# Reshaping a nanobody against a DUF2493 domain

A tryptophan stands out from one helix of this site, with a leucine a turn away and a β-strand alongside. The target is a DUF2493 domain-containing protein from Hyphomicrobiales, and the binder is a nanobody of 122 residues.

Target: MRVLVCGGREYANRKRLRSALSDMHKEAPISVVIAGGAPGADRLAEEWARHYGVPAIRMEANWTRYGKKAGPIRNQWMIDLCSPEVVVAFPGGFGTTDMIRRARSANIKVIEVDGWRS

Starting nanobody: DVQLVESGGGSVQAGGSLRLSCAASGRTLGQWTMAWFRQAPGKEREFVVAIQVPTGRPSYADSVKGRFTISVDNAKDTVYLQMNSLKPEDTAVYYCAALASDKNGWYLRLYWGLGTQVTVSS

Backbone model:
Amino acid sequence: MRVLVCGGREYANRKRLRSALSDMHKEAPISVVIAGGAPGADRLAEEWARHYGVPAIRMEANWTRYGKKAGPIRNQWMIDLCSPEVVVAFPGGFGTTDMIRRARSANIKVIEVDGWRS
Amino acid sequence: DVQLVESGGGSVQAGGSLRLSCAASGRTLGQWTMAWFRQAPGKEREFVVAIQVPTGRPSYADSVKGRFTISVDNAKDTVYLQMNSLKPEDTAVYYCAALASDKNGWYLRLYWGLGTQVTVSS
């Protein structure tokens, strides 16, 4: 199962993120973790992947080339290049909201973790 | 470091065909993704096709499905794009892209080629 992880740059709940990914991995093996390389949720997801020997893709935004559009462009490239089967979204801001919208438009399942901000 | 070199671009009339090549070096084609993007003048770079090497199925953009075919030669670390039934709308610079790890990284990153021009005249 190809899993895309997104969430806030200040998301720091390692225990919750590890639990969520580990539970998913147990139900259906995660074959790759896809993330944007930002601080917070993205880096915690990479840490989980490294710990469990799961490959990780770091799809960094090119702010120098694309300016304000870099994040959304990179989010679309994660869909186009990595073909995620599910998006796991932790609490976050605009970048996370943009990723969720794109995933839903592409008919990709989205799991919002700790959706206390409904 | 991973390097990608495209070739095979050129000019053809509508309805014609071209075959693009992308030679990868600095790393063998293993469990990584190869892709083609294109960028027409004044437009943003657009996804065309991706394939996970060596055993993945290709995923095509709707605008090229049925006309374009991606293939891989693992022995030569080369990816091909066969473009048939070309239209003027296919005119663009075509870029090869790859998700691969560098020698010092444990994660995959995106690498780009320099691009090759394809021009389709009516």
């Amino acid at each position: 199962m190809r899993v895309l992880v997104c969430g806030g740059r200040e998301y720091a709940n390692r225990k919750r993120l590890r639990s969520a990914l580990s539970d998913m991995h147990k139900e259906a093996p995660i074959s790759v973790v896809i993330a944007g390389g930002a601080p917070g949720a993205d880096r915690l997801a990479e840490e989980w992947a490294r710990h469990y020997g799961v490959p990780a893709i770091r799809m960094e935004a090119n702010w120098t080339r694309y300016g304000k559009k870099a994040g959304p462009i990179r989010n679309q490239w994660m869909i186009d290049l990595c073909s995620p089967e599910v998006v796991v979204a932790f609490p976050g801001g605009f970048g996370t909201t943009d990723m969720i919208r794109r995933a839903r438009s592409a008919n990709i399942k989205v799991i919002e973790v700790d959706g206390w901000r409904s | 470091d991973v390097q990608l070199v495209e070739s095979g671009g050129g000019s053809v009339q509508a309805g014609g065909s071209l075959r693009l090549s992308c030679a990868a070096s600095g790393r063998t084609l293993g469990q990584w993704t190869m892709a083609w993007f294109r960028q027409a003048p004044g437009k943003e770079r657009e996804f065309v096709v991706a394939i996970q090497v060596p055993t993945g199925r290709p995923s095509y953009a709707d605008s090229v499905k049925g006309r374009f075919t991606i293939s891989v030669d693992n022995a030569k670390d080369t990816v091909y794009l066969q473009m048939n039934s070309l239209k003027p709308e296919d005119t663009a610079v075509y870029y090869c892209a790859a998700l691969a790890s560098d020698k010092n990284g444990w994660y995959l990153r995106l690498y780009w080629g320099l691009g090759t021009q394809v021009t389709v005249s009516s």

Structures and outcomes are all computed, so each verdict comes from a prediction rather than an experiment. Numbering is sequential along each chain, with no antibody scheme applied.

In the starting model, the binder's framework residues F37 and W112 lie against that tryptophan, target W77. Binder F37, L99 and L110 gather around target L81, while the CDR3 backbone hydrogen-bonds to the target strand at A56 and R58. Every change is in the binder, and each variant is built on and compared with the running best, initially the starting design.

## L110M

L110, in CDR3, rests against target M59, W77 and L81. With methionine there, the variant is a poorer predicted binder and is set aside. M110 still reaches M59 and L81 but loses W77, while binder F47 picks up L81. The unbranched, flexible side chain probably fills the space beside the tryptophan less well than leucine.

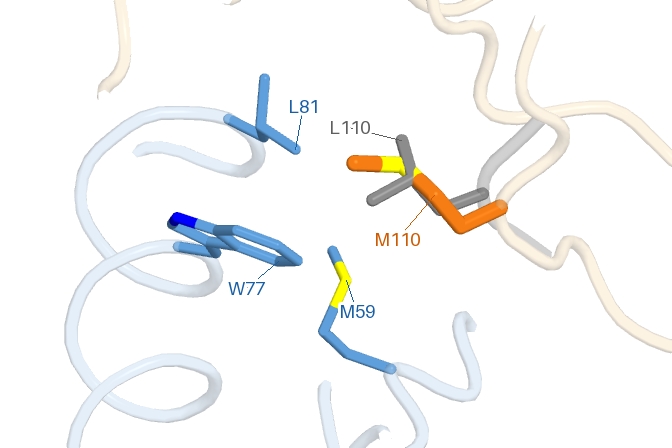
L110M beside target M59, W77 and L81, with the old side chain in gray, the new one in orange and target residues in blue. Here and below, any dashes link polar atoms that lie close in one sampled model; the text goes by what most predictions agree on, which may be fewer bonds.

## L99G + W106Y

Both positions are in CDR3: L99 covers target I57, M59 and L81, and W106 lies against target E46, R50 and A56. The pair is predicted to be strongly deleterious, and no reliable pose emerges. Glycine removes a whole hydrophobic side chain from the middle of the interface, a plausible cause, though its effect cannot be separated from the tyrosine's.

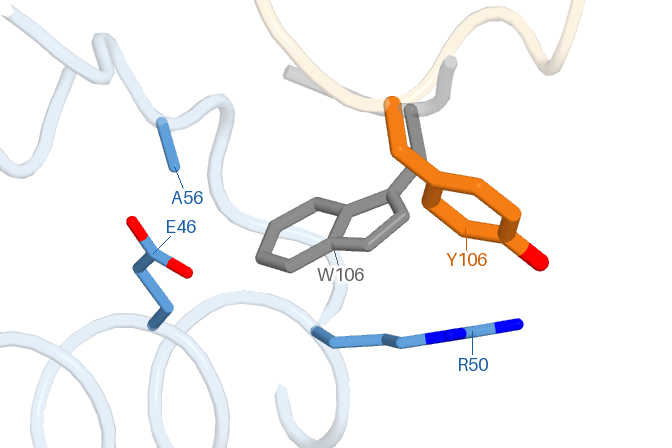
W106Y laid onto the earlier design's pose, near target E46, R50 and A56.

## L99I + Y107I + L108P + R109F

Alongside L99, three consecutive CDR3 residues change. Y107 contacts target A56 and hydrogen-bonds to R58, L108 pairs its backbone with both while touching I57, and R109 forms a salt bridge with target E60. This variant is a far poorer predicted binder, with no dependable placement. Proline has no amide hydrogen to donate and could break the strand pairing, but it is only one suspect among four.

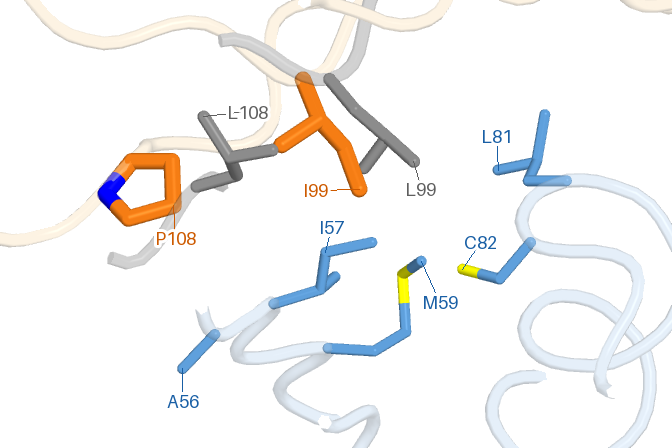
L99I and L108P laid onto the earlier design's pose, with target A56, I57, M59, L81 and C82.

## A35G

A35, in CDR1, only grazes target L81. Removing its methyl group is predicted to be beneficial, and this variant becomes the running best. G35 makes no stable contact, but nearby binder T33 now presses against L81. The extra room may let the binder settle more closely around the leucine.

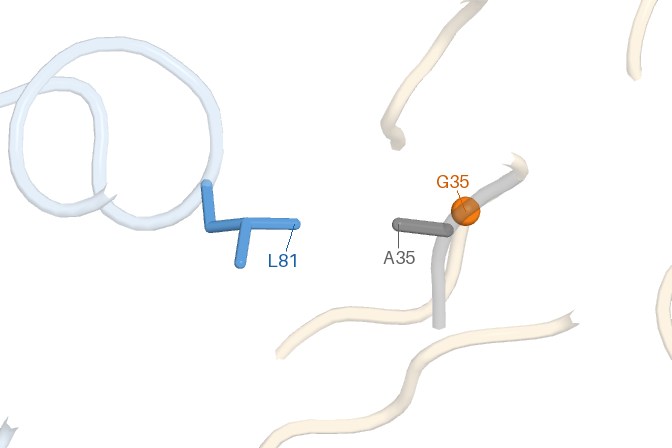
A35G next to target L81.

## A50T + L108I

Binder A50, in CDR2, sits against target L81, and L108 holds the strand pairing. The result is a poorer predicted binder, which is not kept. T50 trades the L81 contact for a hydrogen bond to the backbone of target D80, and I108 preserves the leucine's contacts. Binder Q52 also gains a hydrogen bond to target S83, and L99 reaches C82. These gains leave the decline unexplained, although threonine may crowd a spot that suits alanine.

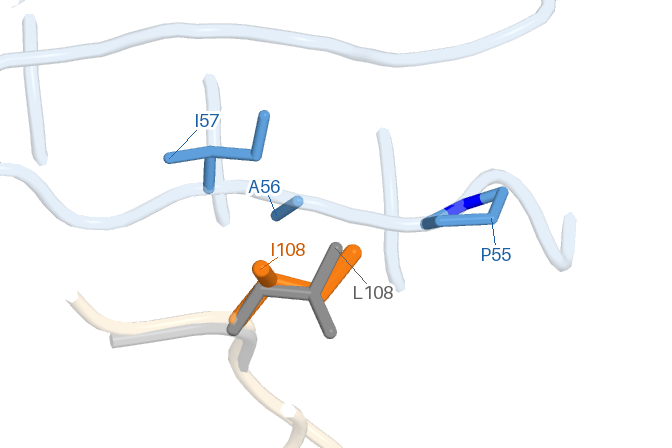
L108I with target P55, A56 and I57.

## W106F

In the running best, the CDR3 tryptophan leans on target R50. Phenylalanine is predicted to be neutral, so W106 stays. F106 touches target A49, R50 and A56, suggesting that a single ring covers this surface adequately.

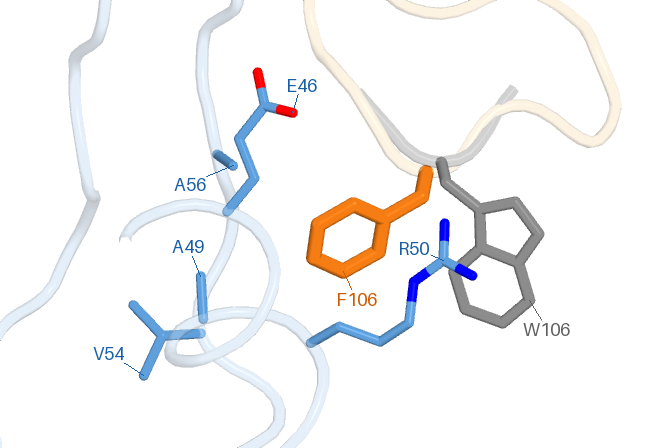
W106F among target E46, A49, R50, V54 and A56.

## W106D + Y107T + L108Y + L110W

These CDR3 residues span the site: W106 on target R50, Y107 and L108 along the strand, and L110 on M59, W77 and L81. Replacing all four is predicted to be highly deleterious, and the pose becomes uncertain. Two aromatic side chains vanish while a bulky one enters the leucine's niche at 110. Either could disrupt the fit.

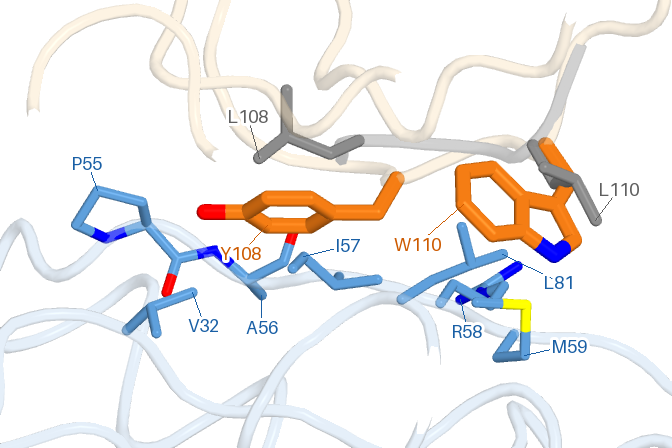
L108Y and L110W laid onto the earlier design's pose, with target V32, P55 to M59, and L81.

## A50Y

This change returns to the CDR2 alanine that touches target L81. Tyrosine makes a much poorer predicted binder, without a trustworthy pose. As the only change, it carries the blame: the ring is probably too large for the gap against the target helix, which would also fit the earlier result with threonine.

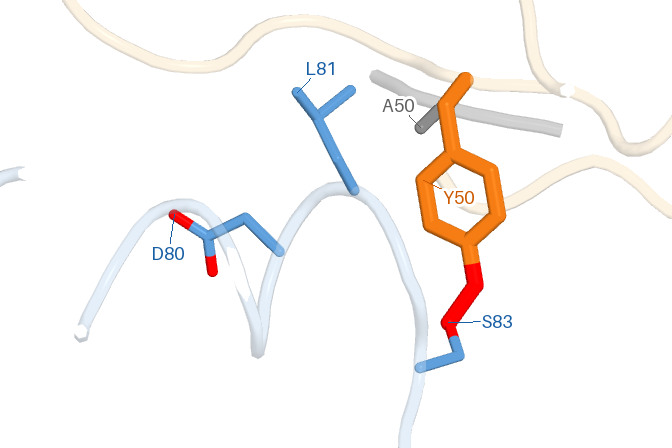
A50Y near target D80, L81 and S83.

## W32D + W106V + R109K + L110I

Binder W32, in CDR1, contacts target V32. In CDR3, W106 meets target R50, R109 now only brushes R58, and L110 occupies its hydrophobic niche. The combination is predicted to be strongly deleterious and yields no convincing pose. A carboxylate facing valine and the loss of both tryptophans are reasonable suspects, but neither is isolated.

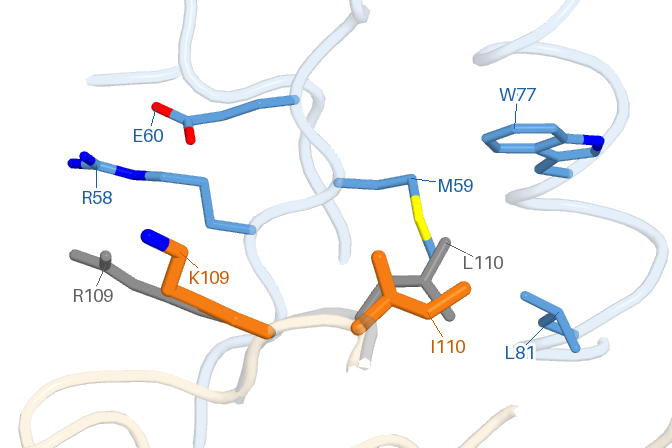
L110I and R109K with target R58, M59, E60, W77 and L81.

## T33Q + L99V + R109I + L110I

T33, in CDR1, both lies against target L81 and hydrogen-bonds to its backbone. L99 covers target I57 and M59, R109 skims R58, and L110 touches M59, W77 and L81. This variant is a far poorer predicted binder.

Q33 loses the hydrogen bond and keeps only faint contacts. V99 exchanges M59 for L81, I109 remains peripheral, I110 loses W77, and binder Y107 slips off target A56. The weakened hold on the helix is a likely contributor, and the W77 loss echoes L110M.

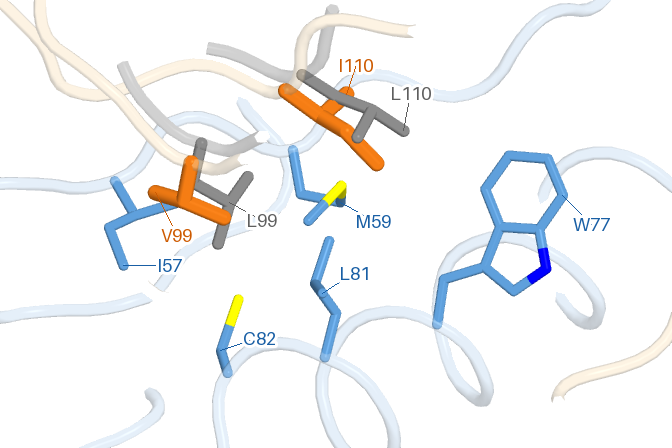
L99V and L110I with target I57, M59, W77, L81 and C82.

## R109K

R109 in CDR3 makes only glancing contact with target R58. Lysine is predicted to be neutral and is not adopted. It keeps both the charge and the marginal contact, so the guanidinium group seems dispensable here.

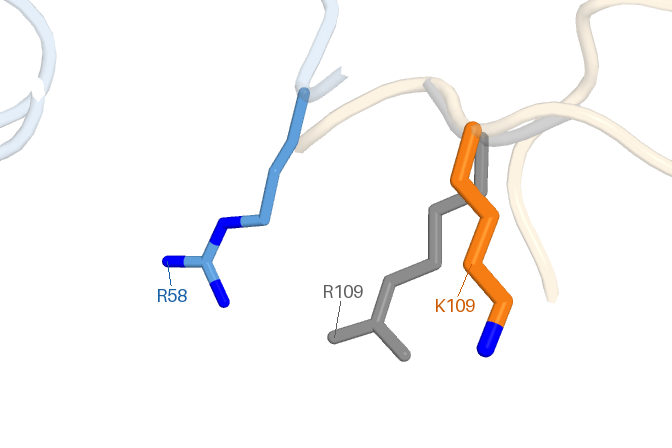
R109K beside target R58.

## Q52H + L99F + Y107R + L108I

Q52, in CDR2, lightly touches target R2 and C82. In CDR3, L99 covers target I57 and M59, while Y107 and L108 follow the strand. The outcome is a much poorer predicted binder.

H52 has no steady partner, and I108 keeps the backbone pairing. R107 forms a salt bridge with target E46 but sits close to the positive R58. F99 spreads onto L81 and C82, binder F47 gains L81, and L110 loses W77. Charge repulsion or crowding by the new ring may outweigh the added contacts.

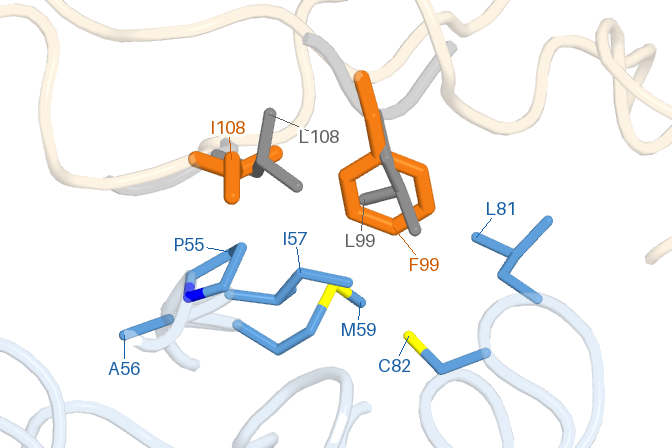
L108I and L99F with target P55, A56, I57, M59, L81 and C82.

## P58A + L99I

Binder P58, in CDR2, has no lasting contact with the target, whereas L99 lies on target I57 and M59. Together the changes are predicted to be beneficial, and both join G35 in the running best. I99 adds L81, bridging strand and helix, while A58 stays out of contact. Isoleucine may fit better, or removing proline may relax CDR2; the pair leaves this open.

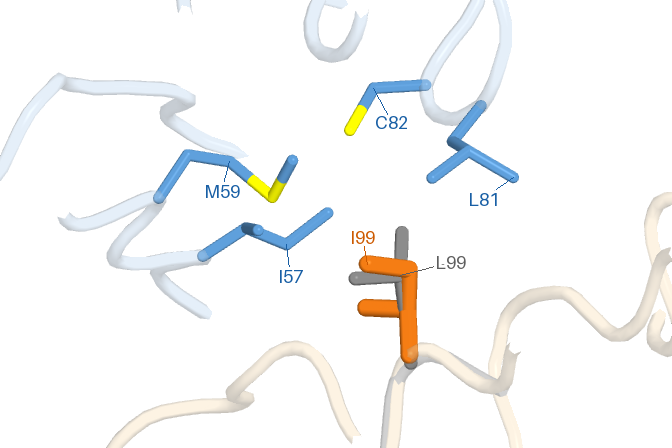
L99I with target I57, M59, L81 and C82.

## W106F with G35, A58 and I99

In this background, W106 contacts target E46, R50 and A56. The change is again predicted to be neutral, and the running best stands. F106 keeps only R50, binder Y107 takes over E46, and R109 comes near the like-charged target R58. The neighboring tyrosine may compensate for the smaller ring.

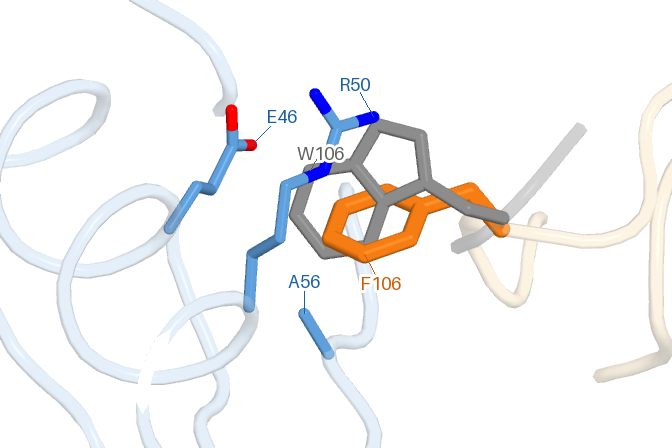
W106F with target E46, R50 and A56.

## L108Y

L108 hydrogen-bonds through its backbone to target A56 and R58 and lies against A56 and I57. Tyrosine leaves predicted binding about level and is not carried forward. Y108 retains the pairing and the I57 contact, so the main chain appears to matter more here than the exact side chain.

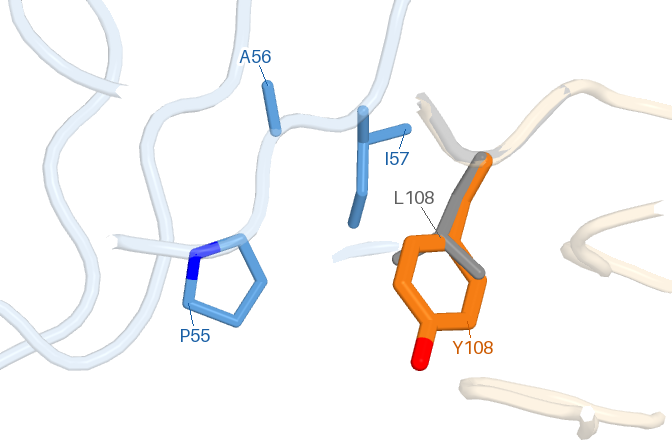
L108Y along target P55, A56 and I57.

## W106F + R109D

W106 lies on target E46, R50 and A56, and in the running best R109 forms a salt bridge with target E60. The pair gives a poorer predicted binder. D109 bridges to target R58 instead, F106 keeps only R50, and Y107 gains E46. Binder Y107 also loses its hydrogen bond to R58, and I99 loses M59. Since W106F alone is neutral in this background, the aspartate is the likely cause, perhaps by drawing R58 away from its other partners.

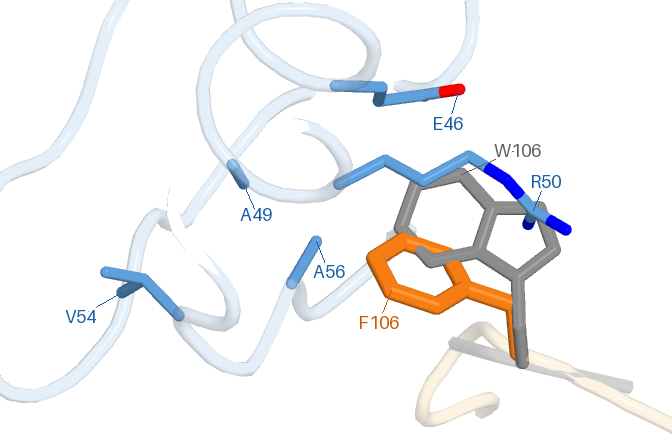
W106F near target E46, A49, R50, V54 and A56.

## W32F + Q52L + W106F + Y107D

Binder W32 in CDR1 touches target V32 and I57, and Q52 in CDR2 skims L81, C82 and S83. In CDR3, W106 lies on target E46, R50 and A56, and Y107 contacts A56 and hydrogen-bonds to R58. This variant is a better predicted binder, and all four changes enter the running best.

F32 extends its reach to target R2 and C82, and L52 settles against R2 and S83. F106 shifts to target G53 and P55 and gains a backbone hydrogen bond with A56. D107 scarcely touches A56, while R109 lies against target R58 despite their like charges. Broader nonpolar packing and longer strand pairing could explain the gain, but no single change can be credited.

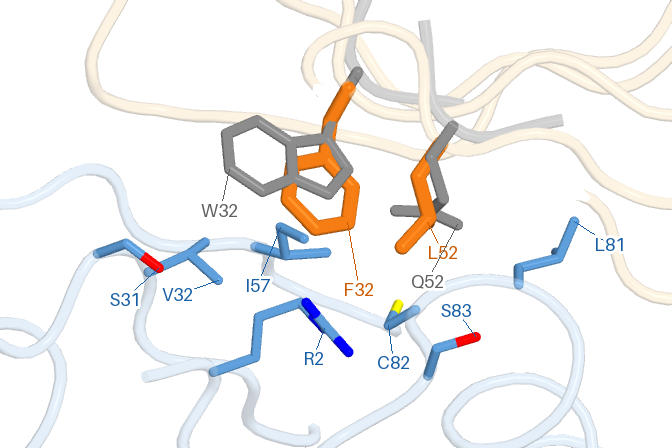
W32F and Q52L with target R2, S31, V32, I57, L81, C82 and S83.

## I99V

I99 in CDR3 now touches target I57 and L81. Valine is predicted to be neutral, so isoleucine stays. V99 keeps only I57, suggesting that the L81 contact is expendable in this background.

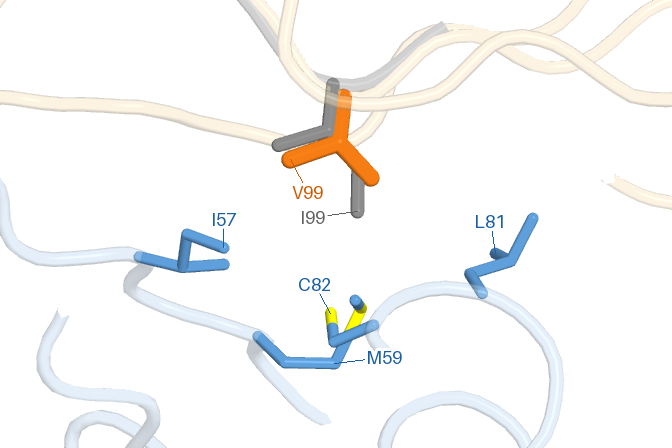
I99V with target I57, M59, L81 and C82.

## The resulting design and what the target wants

The best design carries W32F + A35G + Q52L + P58A + L99I + W106F + Y107D. It is a far better predicted binder than the start, and its interface is modelled with confidence.

Final nanobody: DVQLVESGGGSVQAGGSLRLSCAASGRTLGQFTMGWFRQAPGKEREFVVAILVPTGRASYADSVKGRFTISVDNAKDTVYLQMNSLKPEDTAVYYCAAIASDKNGFDLRLYWGLGTQVTVSS

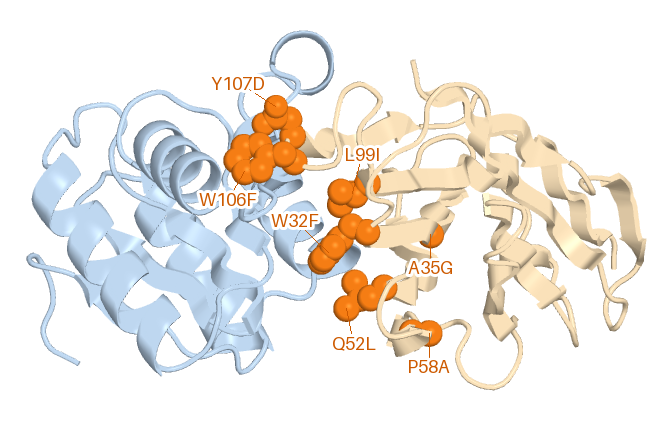
The whole final complex, with the target in pale blue, the binder in pale orange and side chains that differ from the start as orange spheres.

The predictions favor a close hydrophobic fit around target W77 and L81. Binder F37, W112 and L110 provide it, with T33 hydrogen-bonding to the L81 backbone. Leucine is preferred at 110, where methionine and isoleucine both lose W77. Binder positions 35 and 50 favor small residues, glycine and alanine respectively, and 99 suits a branched aliphatic side chain on target I57.

Along the target strand, the models favor backbone pairing with A56 and R58 through binder 106 and 108. Position 106 accepts phenylalanine or tryptophan, and 108 accepts leucine or tyrosine. Binder F32 and L52 cover the patch around target R2, though they are supported only as part of a group. At the rim, binder E44 pairs with target K69, and 109 tolerates arginine or lysine.

The predictions argue against bulk at binder position 50, methionine at 110 and aspartate at 109. Glycine at 99 and proline at 108 are also suspect, though seen only in combinations. An added salt bridge or hydrogen bond is not enough to improve predicted binding, and is best avoided if it disturbs the packing on the helix and strand.